# Designing an antibody Fv against the ribonuclease P protein component

The target was the protein component of ribonuclease P from Actinomycetota: MIDRCTLKSDFASISQGKRLNGRILWMMFAPDPNISNPRFAFAFNRKIGNAVYRNLLRRRVKSCLNDENMNIRTGRYLIGSRRNARSITYSQICDDMSLLLARAENV

The starting Fv, numbered sequentially along its heavy (H:) and light (L:) chains, was: VH: EVQLLESGPGLVKPSQTLSLTCTVSGGSVSSSDYLWSWIRQHPGKGLEWIGYIDHSGSTDYNPSLKSRVAMSVDTSKNQFSLTLSSVTAADTAVYYCARLKNTPLKDTIWGQGTLVTVSS VL: DIQMTQSPSSLSASVGDRVTIACRASQSIYGFLNWYQQKPGKAPKLLIYAASKLQSGVPSRFSGSGSGTDFTLTISSVRPEDFATYFCQQVTPETSTFGQGTKVDIK

Modelled complex:
């Protein structure tokens, strides 16, 4: 179960969080054991593609996160792309998310 | 006490490669808690971020410099380094190395800066 | 690229005055903003991180506010040692950009 970041306090926490880099994605993570579900937001800008592509990328990352095998520590997350992701497969996105989530456990 | 010290030639000829090293004492470049950065300041002007490197060697570069810049970490010498290729007079600046804590980006420690002049 | 625009470029103030410096981002940087003070011949010194958080050892007369694109550094009562140039820096995970600086002269 994942929720969306919507509150000013969510983004304030993210701004104080840890910066983690994957191969394709970057992630800001702010741990918070006091919330029920992990909360996510996305910072996909126009440099990575048009609105259709940005929405696709967002859906793909959400689909990865809903995989029963993902271990998602409670807290607040901001996900962005390090590069133009036009040629990147769903499998590559999920591998990168898994790497980032594993690194988040050490924060 | 953590200290950062820039080293490298103060004078570089146009078209050559500028190489700088930041030596870290009292701390470790291998720590996942920090980002390591190069920043420069042109004479009489503002600051320009060059890039970040983390403990794993992962880098982010200023897009305006990306084609000419490389950064690296040497854990055995506890150093991180900058190279900037094909320099011109526009690359004349004071070069700073810095450490930033990564939770959040705070507690900055800067080197004293080293002037690099690009002149024939 | 995210542009950071500071205003004013310079100002003069008397001891005890309230000084405000503005910084505007060309797109949302959430709260990923740092403020620095630089005195001649010295490296910059961090004052404010995460837009509004006071760095350890910095006097409480310094404060930061804002989120998204519009940010303000405030010195509530200027002291003689506050003569310096002030820079904002966006620190989003993809890139970093400094504002052009604001020189504060003490009358």
């Amino acid at each position: 179960m994942i929720d969306r970041c919507t509150l000013k306090s969510d983004f304030a926490s993210i701004s104080q969080g840890k910066r983690l880099n994957g191969r394709i994605l970057w992630m800001m993570f702010a741990p918070d054991p006091n919330i029920s579900n992990p909360r996510f937001a996305f910072a996909f800008n126009r440099k990575i593609g048009n609105a259709v592509y940005r929405n696709l990328l967002r859906r793909r990352v959400k689909s990865c996160l809903n995989d029963e095998n993902m271990n998602i520590r409670t807290g607040r997350y901001l996900i962005g792309s390090r590069r133009n992701a036009r040629s990147i497969t769903y499998s590559q996105i999920c591998d990168d998310m898994s790497l980032l989530l594993a690194r988040a456990e050490n924060v | 006490e953590v200290q950062l010290l820039e080293s490298g030639p103060g004078l570089v000829k146009p078209s050559q490669t500028l190489s700088l090293t930041c030596t870290v004492s009292g701390g470790s470049v291998s720590s996942s808690d920090y980002l390591w950065s190069w920043i420069r300041q042109h004479p009489g002007k503002g600051l320009e971020w060059i890039g970040y490197i983390d403990h794993s060697g992962s880098t982010d570069y200023n897009p305006s410099l990306k084609s000419r810049v490389a950064m690296s970490v040497d854990t055995s010498k506890n150093q991180f380094s900058l190279t900037l290729s094909s320099v011109t007079a526009a690359d004349t600046a004071v070069y700073y190395c810095a450490r930033l804590k990564n939770t959040p980006l705070k507690d900055t420690i800067w080197g004293q800066g080293t002037l690099v002049t690009v002149s024939s | 690229d995210i542009q950071m625009t500071q205003s004013p470029s310079s100002l003069s103030a008397s001891v005890g005055d309230r000084v405000t410096i503005a910084c505007r981002a060309s797109q949302s940087i959430y709260g990923f903003l740092n403020w620095y003070q630089q005195k001649p011949g010295k490296a910059p010194k961090l004052l404010i991180y995460a837009a509004s958080k006071l760095q350890s050892g910095v006097p409480s007369r310094f404060s930061g506010s804002g989120s998204g694109t519009d940010f303000t550094l405030t010195i509530s009562s200027v002291r003689p040692e506050d003569f310096a140039t002030y820079f904002c820096q966006q620190v989003t995970p993809e890139t970093s950009t400094f504002g052009q600086g604001t020189k504060v002269d003490i009358k």

All structures and outcomes below were computed with a structural model, and are plausible predictions that no measurement has confirmed.

## The K18 and R19 strand

The first candidate combined D to S at position H:33 with P to L at position L:93. H:D33 had formed a salt bridge with target K18 (target residues carry no prefix). L:P93 had packed against R19, W26 and M28, its backbone hydrogen-bonded to R19. Predicted binding was far weaker than for the starting design, which remained the reference, or best design so far. No reliable complex emerged, and either the lost charge or the lost ring could have been responsible.

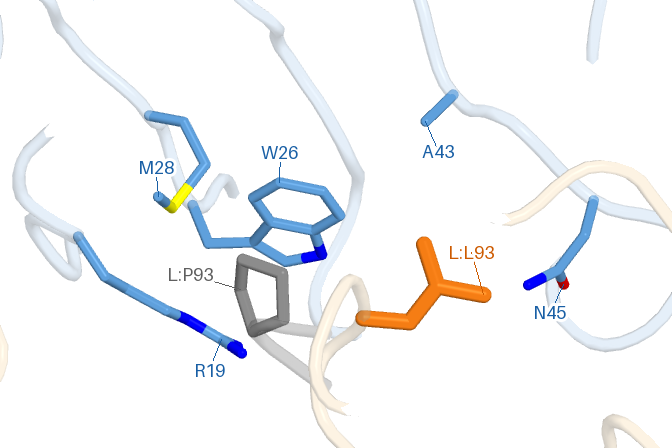
P to L at position L:93, with the old side chain in gray, the new in orange, and target R19, W26, M28, A43 and N45 in blue. These views use one predicted model apiece and draw its polar contacts as dashes; the text follows the consensus of the predictions, so the two can differ.

Next came N to V at position H:102, in CDR-H3, where asparagine had rested against K18 and R19 and hydrogen-bonded to the R19 backbone. This candidate ranked far worse and could not be placed with confidence. A modestly sized polar residue probably suited the strand's exposed backbone better than a hydrophobic one.

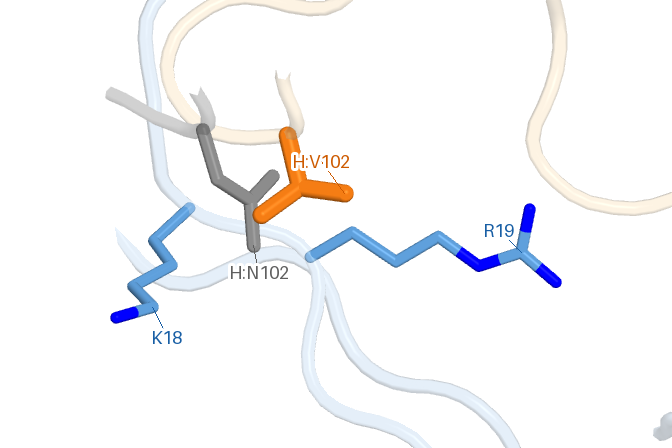
N to V at position H:102, beside target K18 and R19.

N to A at position H:102 replaced the same asparagine, together with L to V at position H:35, which had only grazed R19. The pair scored far below the reference, with no dependable pose. A second nonpolar replacement fitted the same explanation, although the shorter H:35 may have contributed.

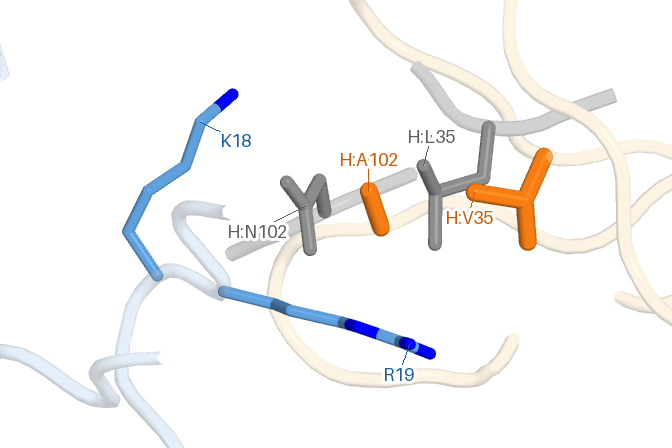
N to A at position H:102 and L to V at position H:35, near target K18 and R19.

## The W26 and M28 patch and nearby arginines

Another candidate joined S to E at position H:56, previously without a stable contact, to E to P at position L:94, which had touched W26 and hydrogen-bonded to W26 and N45. It was predicted to bind far more tightly and became the reference.

H:E56 formed a salt bridge with R103, while L:P94 lay against W26 and hydrogen-bonded to R19 through its backbone. H:N102 gained a backbone-to-backbone hydrogen bond with R19, though the bonds from H:D60 to N21 and L:P93 to R19 disappeared. Consecutive prolines may have stiffened CDR-L3 in a favorable shape, but this comparison could not separate the mutations.

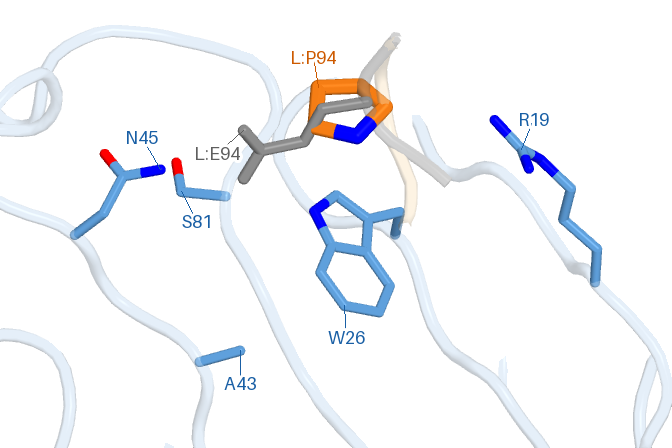
E to P at position L:94, with target R19, W26 and N45.

D to K at position H:60 reversed a charge that had paired with R82. It came with F to L at position L:32, whose ring had contacted I14, S15, M28 and L78. The candidate ranked far worse, and its placement was uncertain. Repulsion from R82 and reduced hydrophobic packing were both plausible causes.

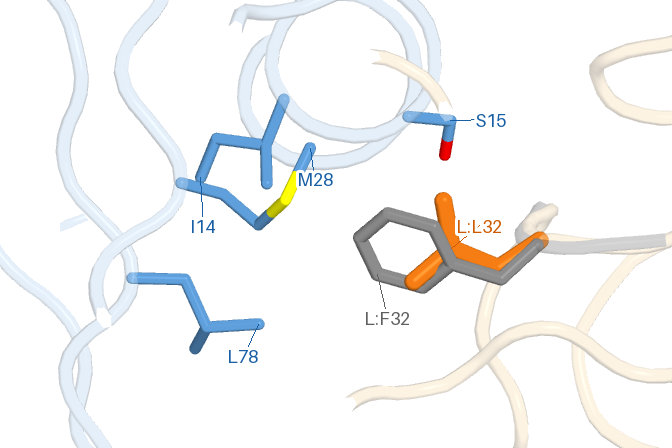
F to L at position L:32, laid onto the reference pose near target I14, S15, M28 and L78.

E to D at position H:56 shortened the partner of R103, while P to S at position L:93 replaced the ring lying against R19, W26 and M28. Predicted binding was much weaker. With no trustworthy structure, neither mutation could be singled out.

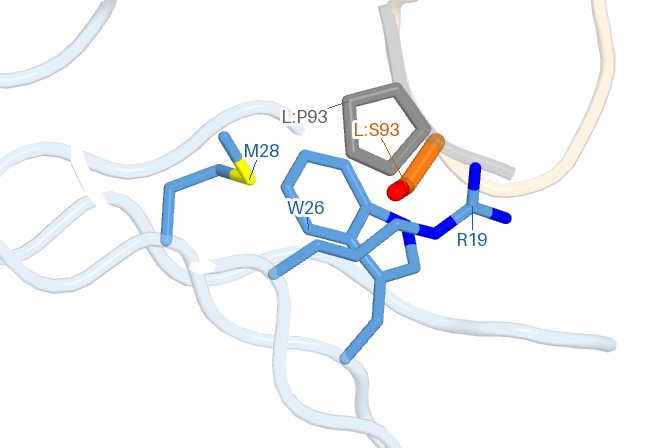
P to S at position L:93, beside target R19, W26 and M28.

P to S at position L:93 was then tested alone against those same target residues. It too scored far below the reference and gave no settled pose. Serine was therefore sufficient for a large loss, probably because it offered less nonpolar surface and more backbone freedom.

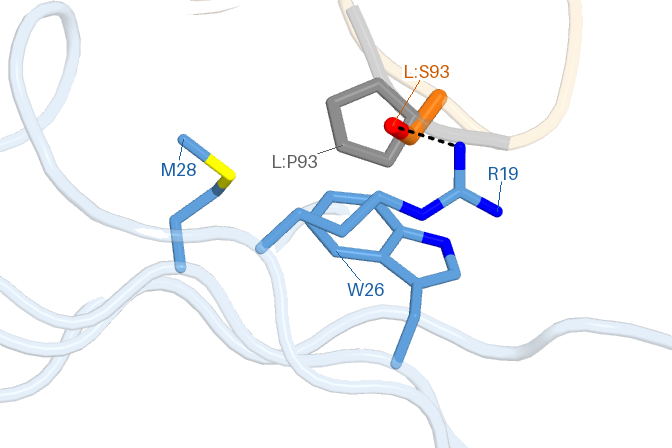
Target R19, W26 and M28 around the mutation of P to S at position L:93.

P to L at position L:93, this time alone, offered that patch a larger hydrophobic group. The candidate was predicted to bind far more weakly, without a reliable placement. Hydrophobicity was apparently not enough, which suggested that proline's compact shape or backbone constraint mattered.

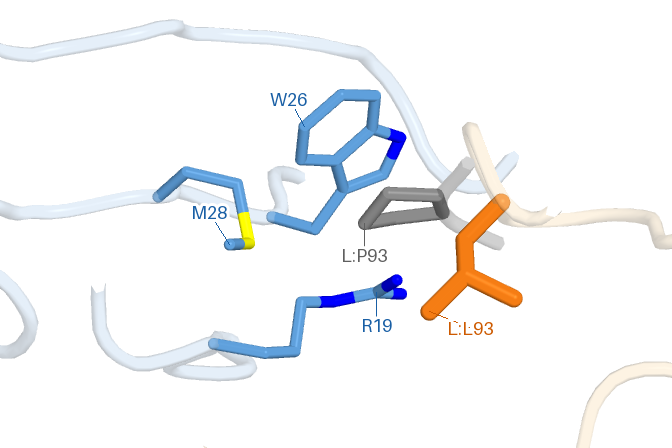
P to L at position L:93, facing target R19, W26 and M28.

## CDR-H3 and the surface around S15

N to R at position H:102 was paired with T to I at position H:103. Both old residues had touched K18, and the asparagine had also packed against and hydrogen-bonded to R19. The pair ranked far worse. The Fv adopted a different pose, with H:R102 against Y90 and C94 and hydrogen-bonded to S91, and H:I103 against C64 and M70. The bulkier loop may no longer have fitted the original site.

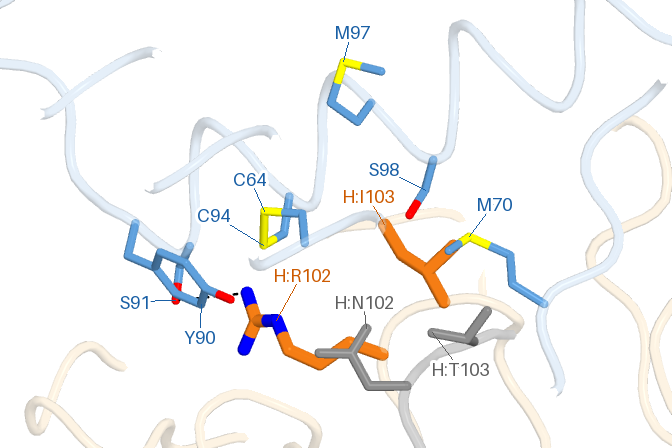
N to R at position H:102 and T to I at position H:103, with the reference laid onto the candidate's pose near target C64, M70, Y90, S91 and C94.

P to A at position H:104 removed a ring that had rested on Q16. Predicted binding was stronger, and this candidate became the reference. Alanine only brushed S15, Q16 and G17. Meanwhile H:S32 lost its hydrogen bond to K18, H:Y52 its packing against R19, and H:N102 its side-chain bond to the R19 backbone. These contacts did not explain the gain, though removing proline may have let the loop relax.

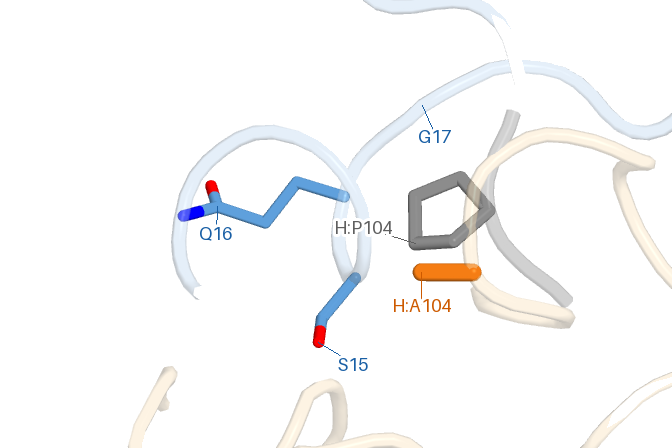
P to A at position H:104, beside target S15, Q16 and G17.

The next candidate carried S to Y at position H:58, which had hydrogen-bonded to R82, and F to E at position L:32, which had covered I14, S15, M28 and L78. It scored far below the reference and yielded no convincing complex. Burying a charge in a largely nonpolar patch was probably costly, and tyrosine may also have crowded R82.

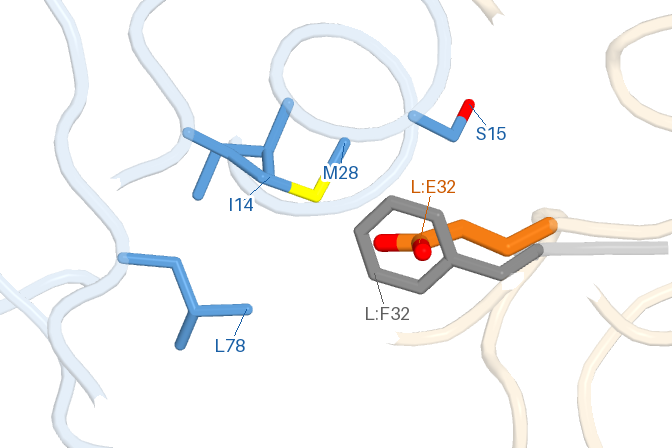
F to E at position L:32, with target I14, S15, M28 and L78.

F to M at position L:32 replaced that same ring, alongside L to Q at position H:105, which had leaned on R19. This candidate ranked better and took over as the reference.

H:Q105 hydrogen-bonded to R19, and L:M32 retained contact with S15 and M28. Packing appeared between H:Y52 and R19, H:A104 and Q16, and L:Y30 and A43, while backbone hydrogen bonds from L:G31 to S15 and L:V91 to R19 were lost. Glutamine plausibly gave arginine a polar partner while flexible methionine kept the patch covered, but neither was tested alone.

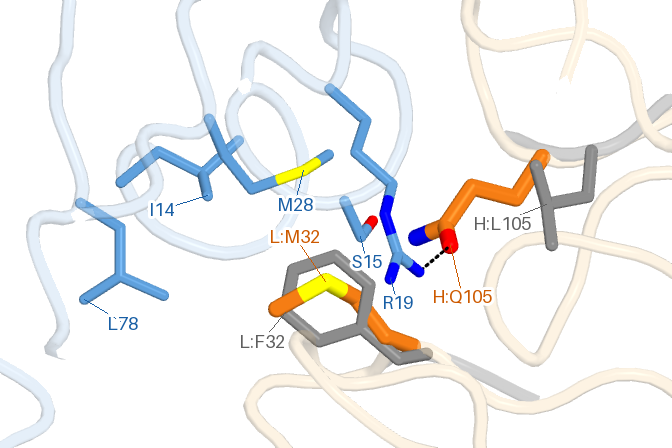
F to M at position L:32 and L to Q at position H:105, among target I14, S15, R19, M28 and L78.

N to T at position H:102 altered a residue that touched K18 and paired backbone to backbone with R19. It was accompanied by V to K at position L:91, which had lightly contacted R19. Predicted binding was weaker. Threonine preserved both interactions, lysine found no lasting partner, and H:Q105 and L:G31 even gained contacts. The cause was unclear, although an unpaired positive charge near R19 may have been unfavorable.

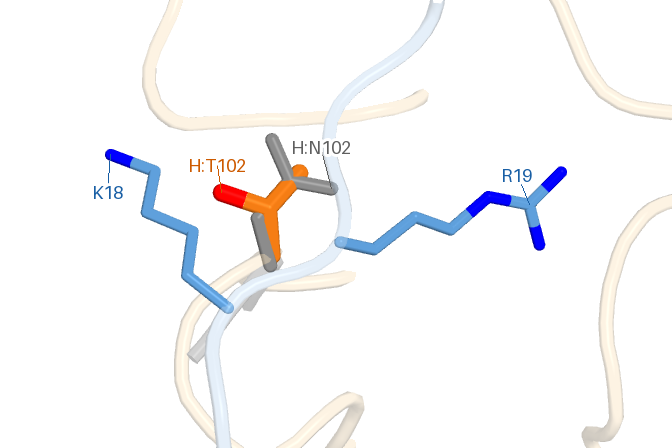
N to T at position H:102, alongside target K18 and R19.

A to K at position H:104 was combined with P to L at position L:93. Alanine had touched Q16 and shared a backbone hydrogen bond with G17. Proline had contacted R19, W26 and M28, its backbone bonded to W26. The candidate ranked far worse, with no credible pose. Leucine had already caused a large loss alone, so little could be inferred about lysine.

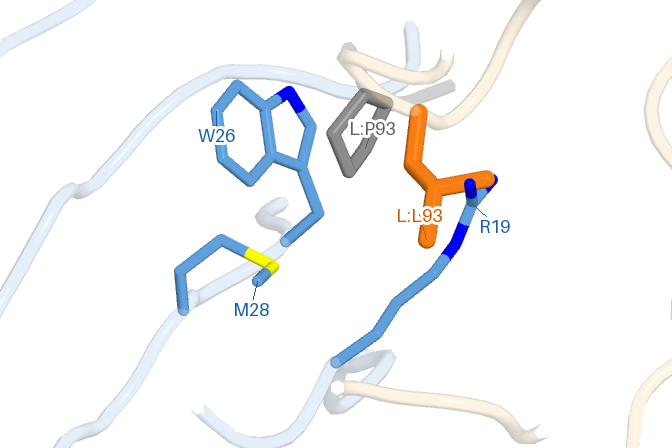
P to L at position L:93, laid onto the reference pose beside target R19, W26 and M28.

## The salt bridges and the Q16 edge

D to G at position H:33 and D to F at position H:60 removed the acids paired with K18 and R82, respectively. The result was predicted to bind far more weakly and could not be positioned reliably. At least one salt bridge probably mattered, though glycine's flexibility or phenylalanine's bulk could also have interfered.

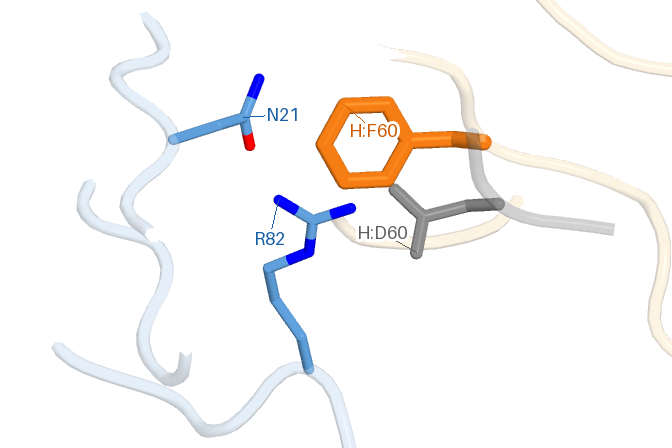
D to F at position H:60, near target N21 and R82.

E to P at position H:56 removed the acid paired with R103. The candidate scored about level with the reference, which was retained. Proline made no persistent contact, while H:D60 gained a salt bridge with R19. Either the R103 bridge contributed little or the new bridge compensated for it.

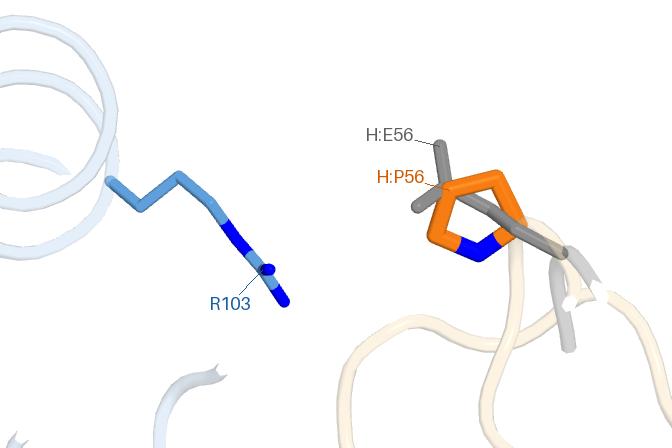
E to P at position H:56, with target R103.

T to I at position H:103, which had skimmed Q16, G17 and K18, came with K to I at position L:53, which had rested against Q16. The pair ranked worse. H:I103 packed against all three of those neighbors, L:I53 still touched Q16, and H:D60 and L:M32 gained contacts. However, H:A104 lost its Q16 packing and G17 hydrogen bond, and H:Q105 its bond to R19. The added packing may have come at the expense of more useful polar interactions.

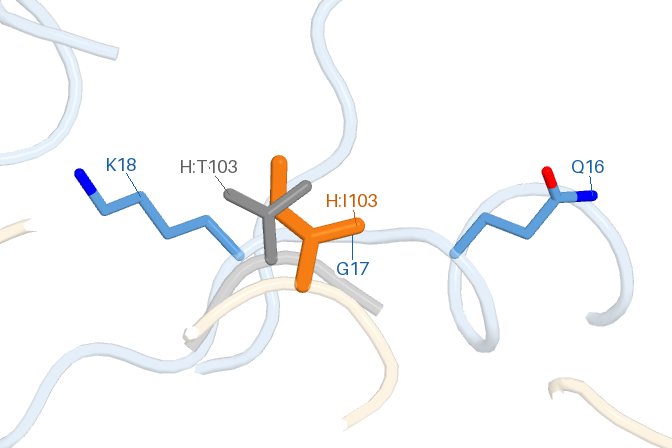
T to I at position H:103, beside target Q16, G17 and K18.

## The whole interface

The best design carried H:E56, H:A104, H:Q105, L:M32 and L:P94. It ranked far better than the start, and its interface was predicted with confidence.

Its sequence was: VH: EVQLLESGPGLVKPSQTLSLTCTVSGGSVSSSDYLWSWIRQHPGKGLEWIGYIDHEGSTDYNPSLKSRVAMSVDTSKNQFSLTLSSVTAADTAVYYCARLKNTAQKDTIWGQGTLVTVSS VL: DIQMTQSPSSLSASVGDRVTIACRASQSIYGMLNWYQQKPGKAPKLLIYAASKLQSGVPSRFSGSGSGTDFTLTISSVRPEDFATYFCQQVTPPTSTFGQGTKVDIK

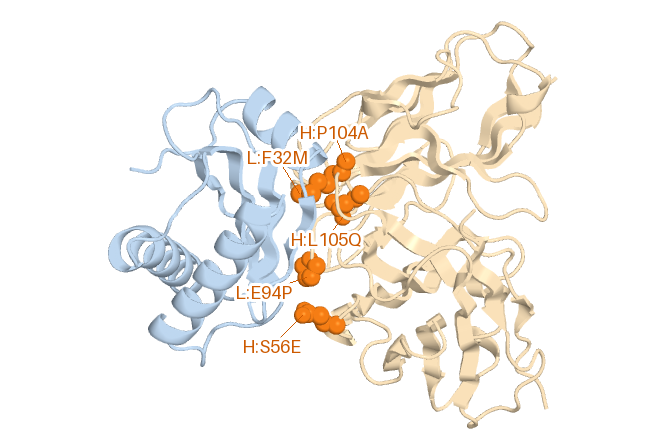
The final complex, with the target in pale blue, the binder in pale orange, and side chains differing from the start as orange spheres.

Along Q16 to R19, the predictions favored a CDR-H3 able to hydrogen-bond: a modestly sized polar residue at H:102, alanine over proline at H:104, and glutamine at H:105, the last tested only together with L:M32. Around W26 and M28 they favored proline at L:93 and probably L:94, with nonpolar coverage from L:32. Acids at H:33 and H:60 complemented K18 and R82, whereas the acid at H:56 appeared optional.

The clearest choices to avoid were serine or leucine at L:93 and valine at H:102. Less directly, paired mutations argued against a charge at L:32, extra bulk at H:102 and H:103, and removing the acids facing K18 and R82.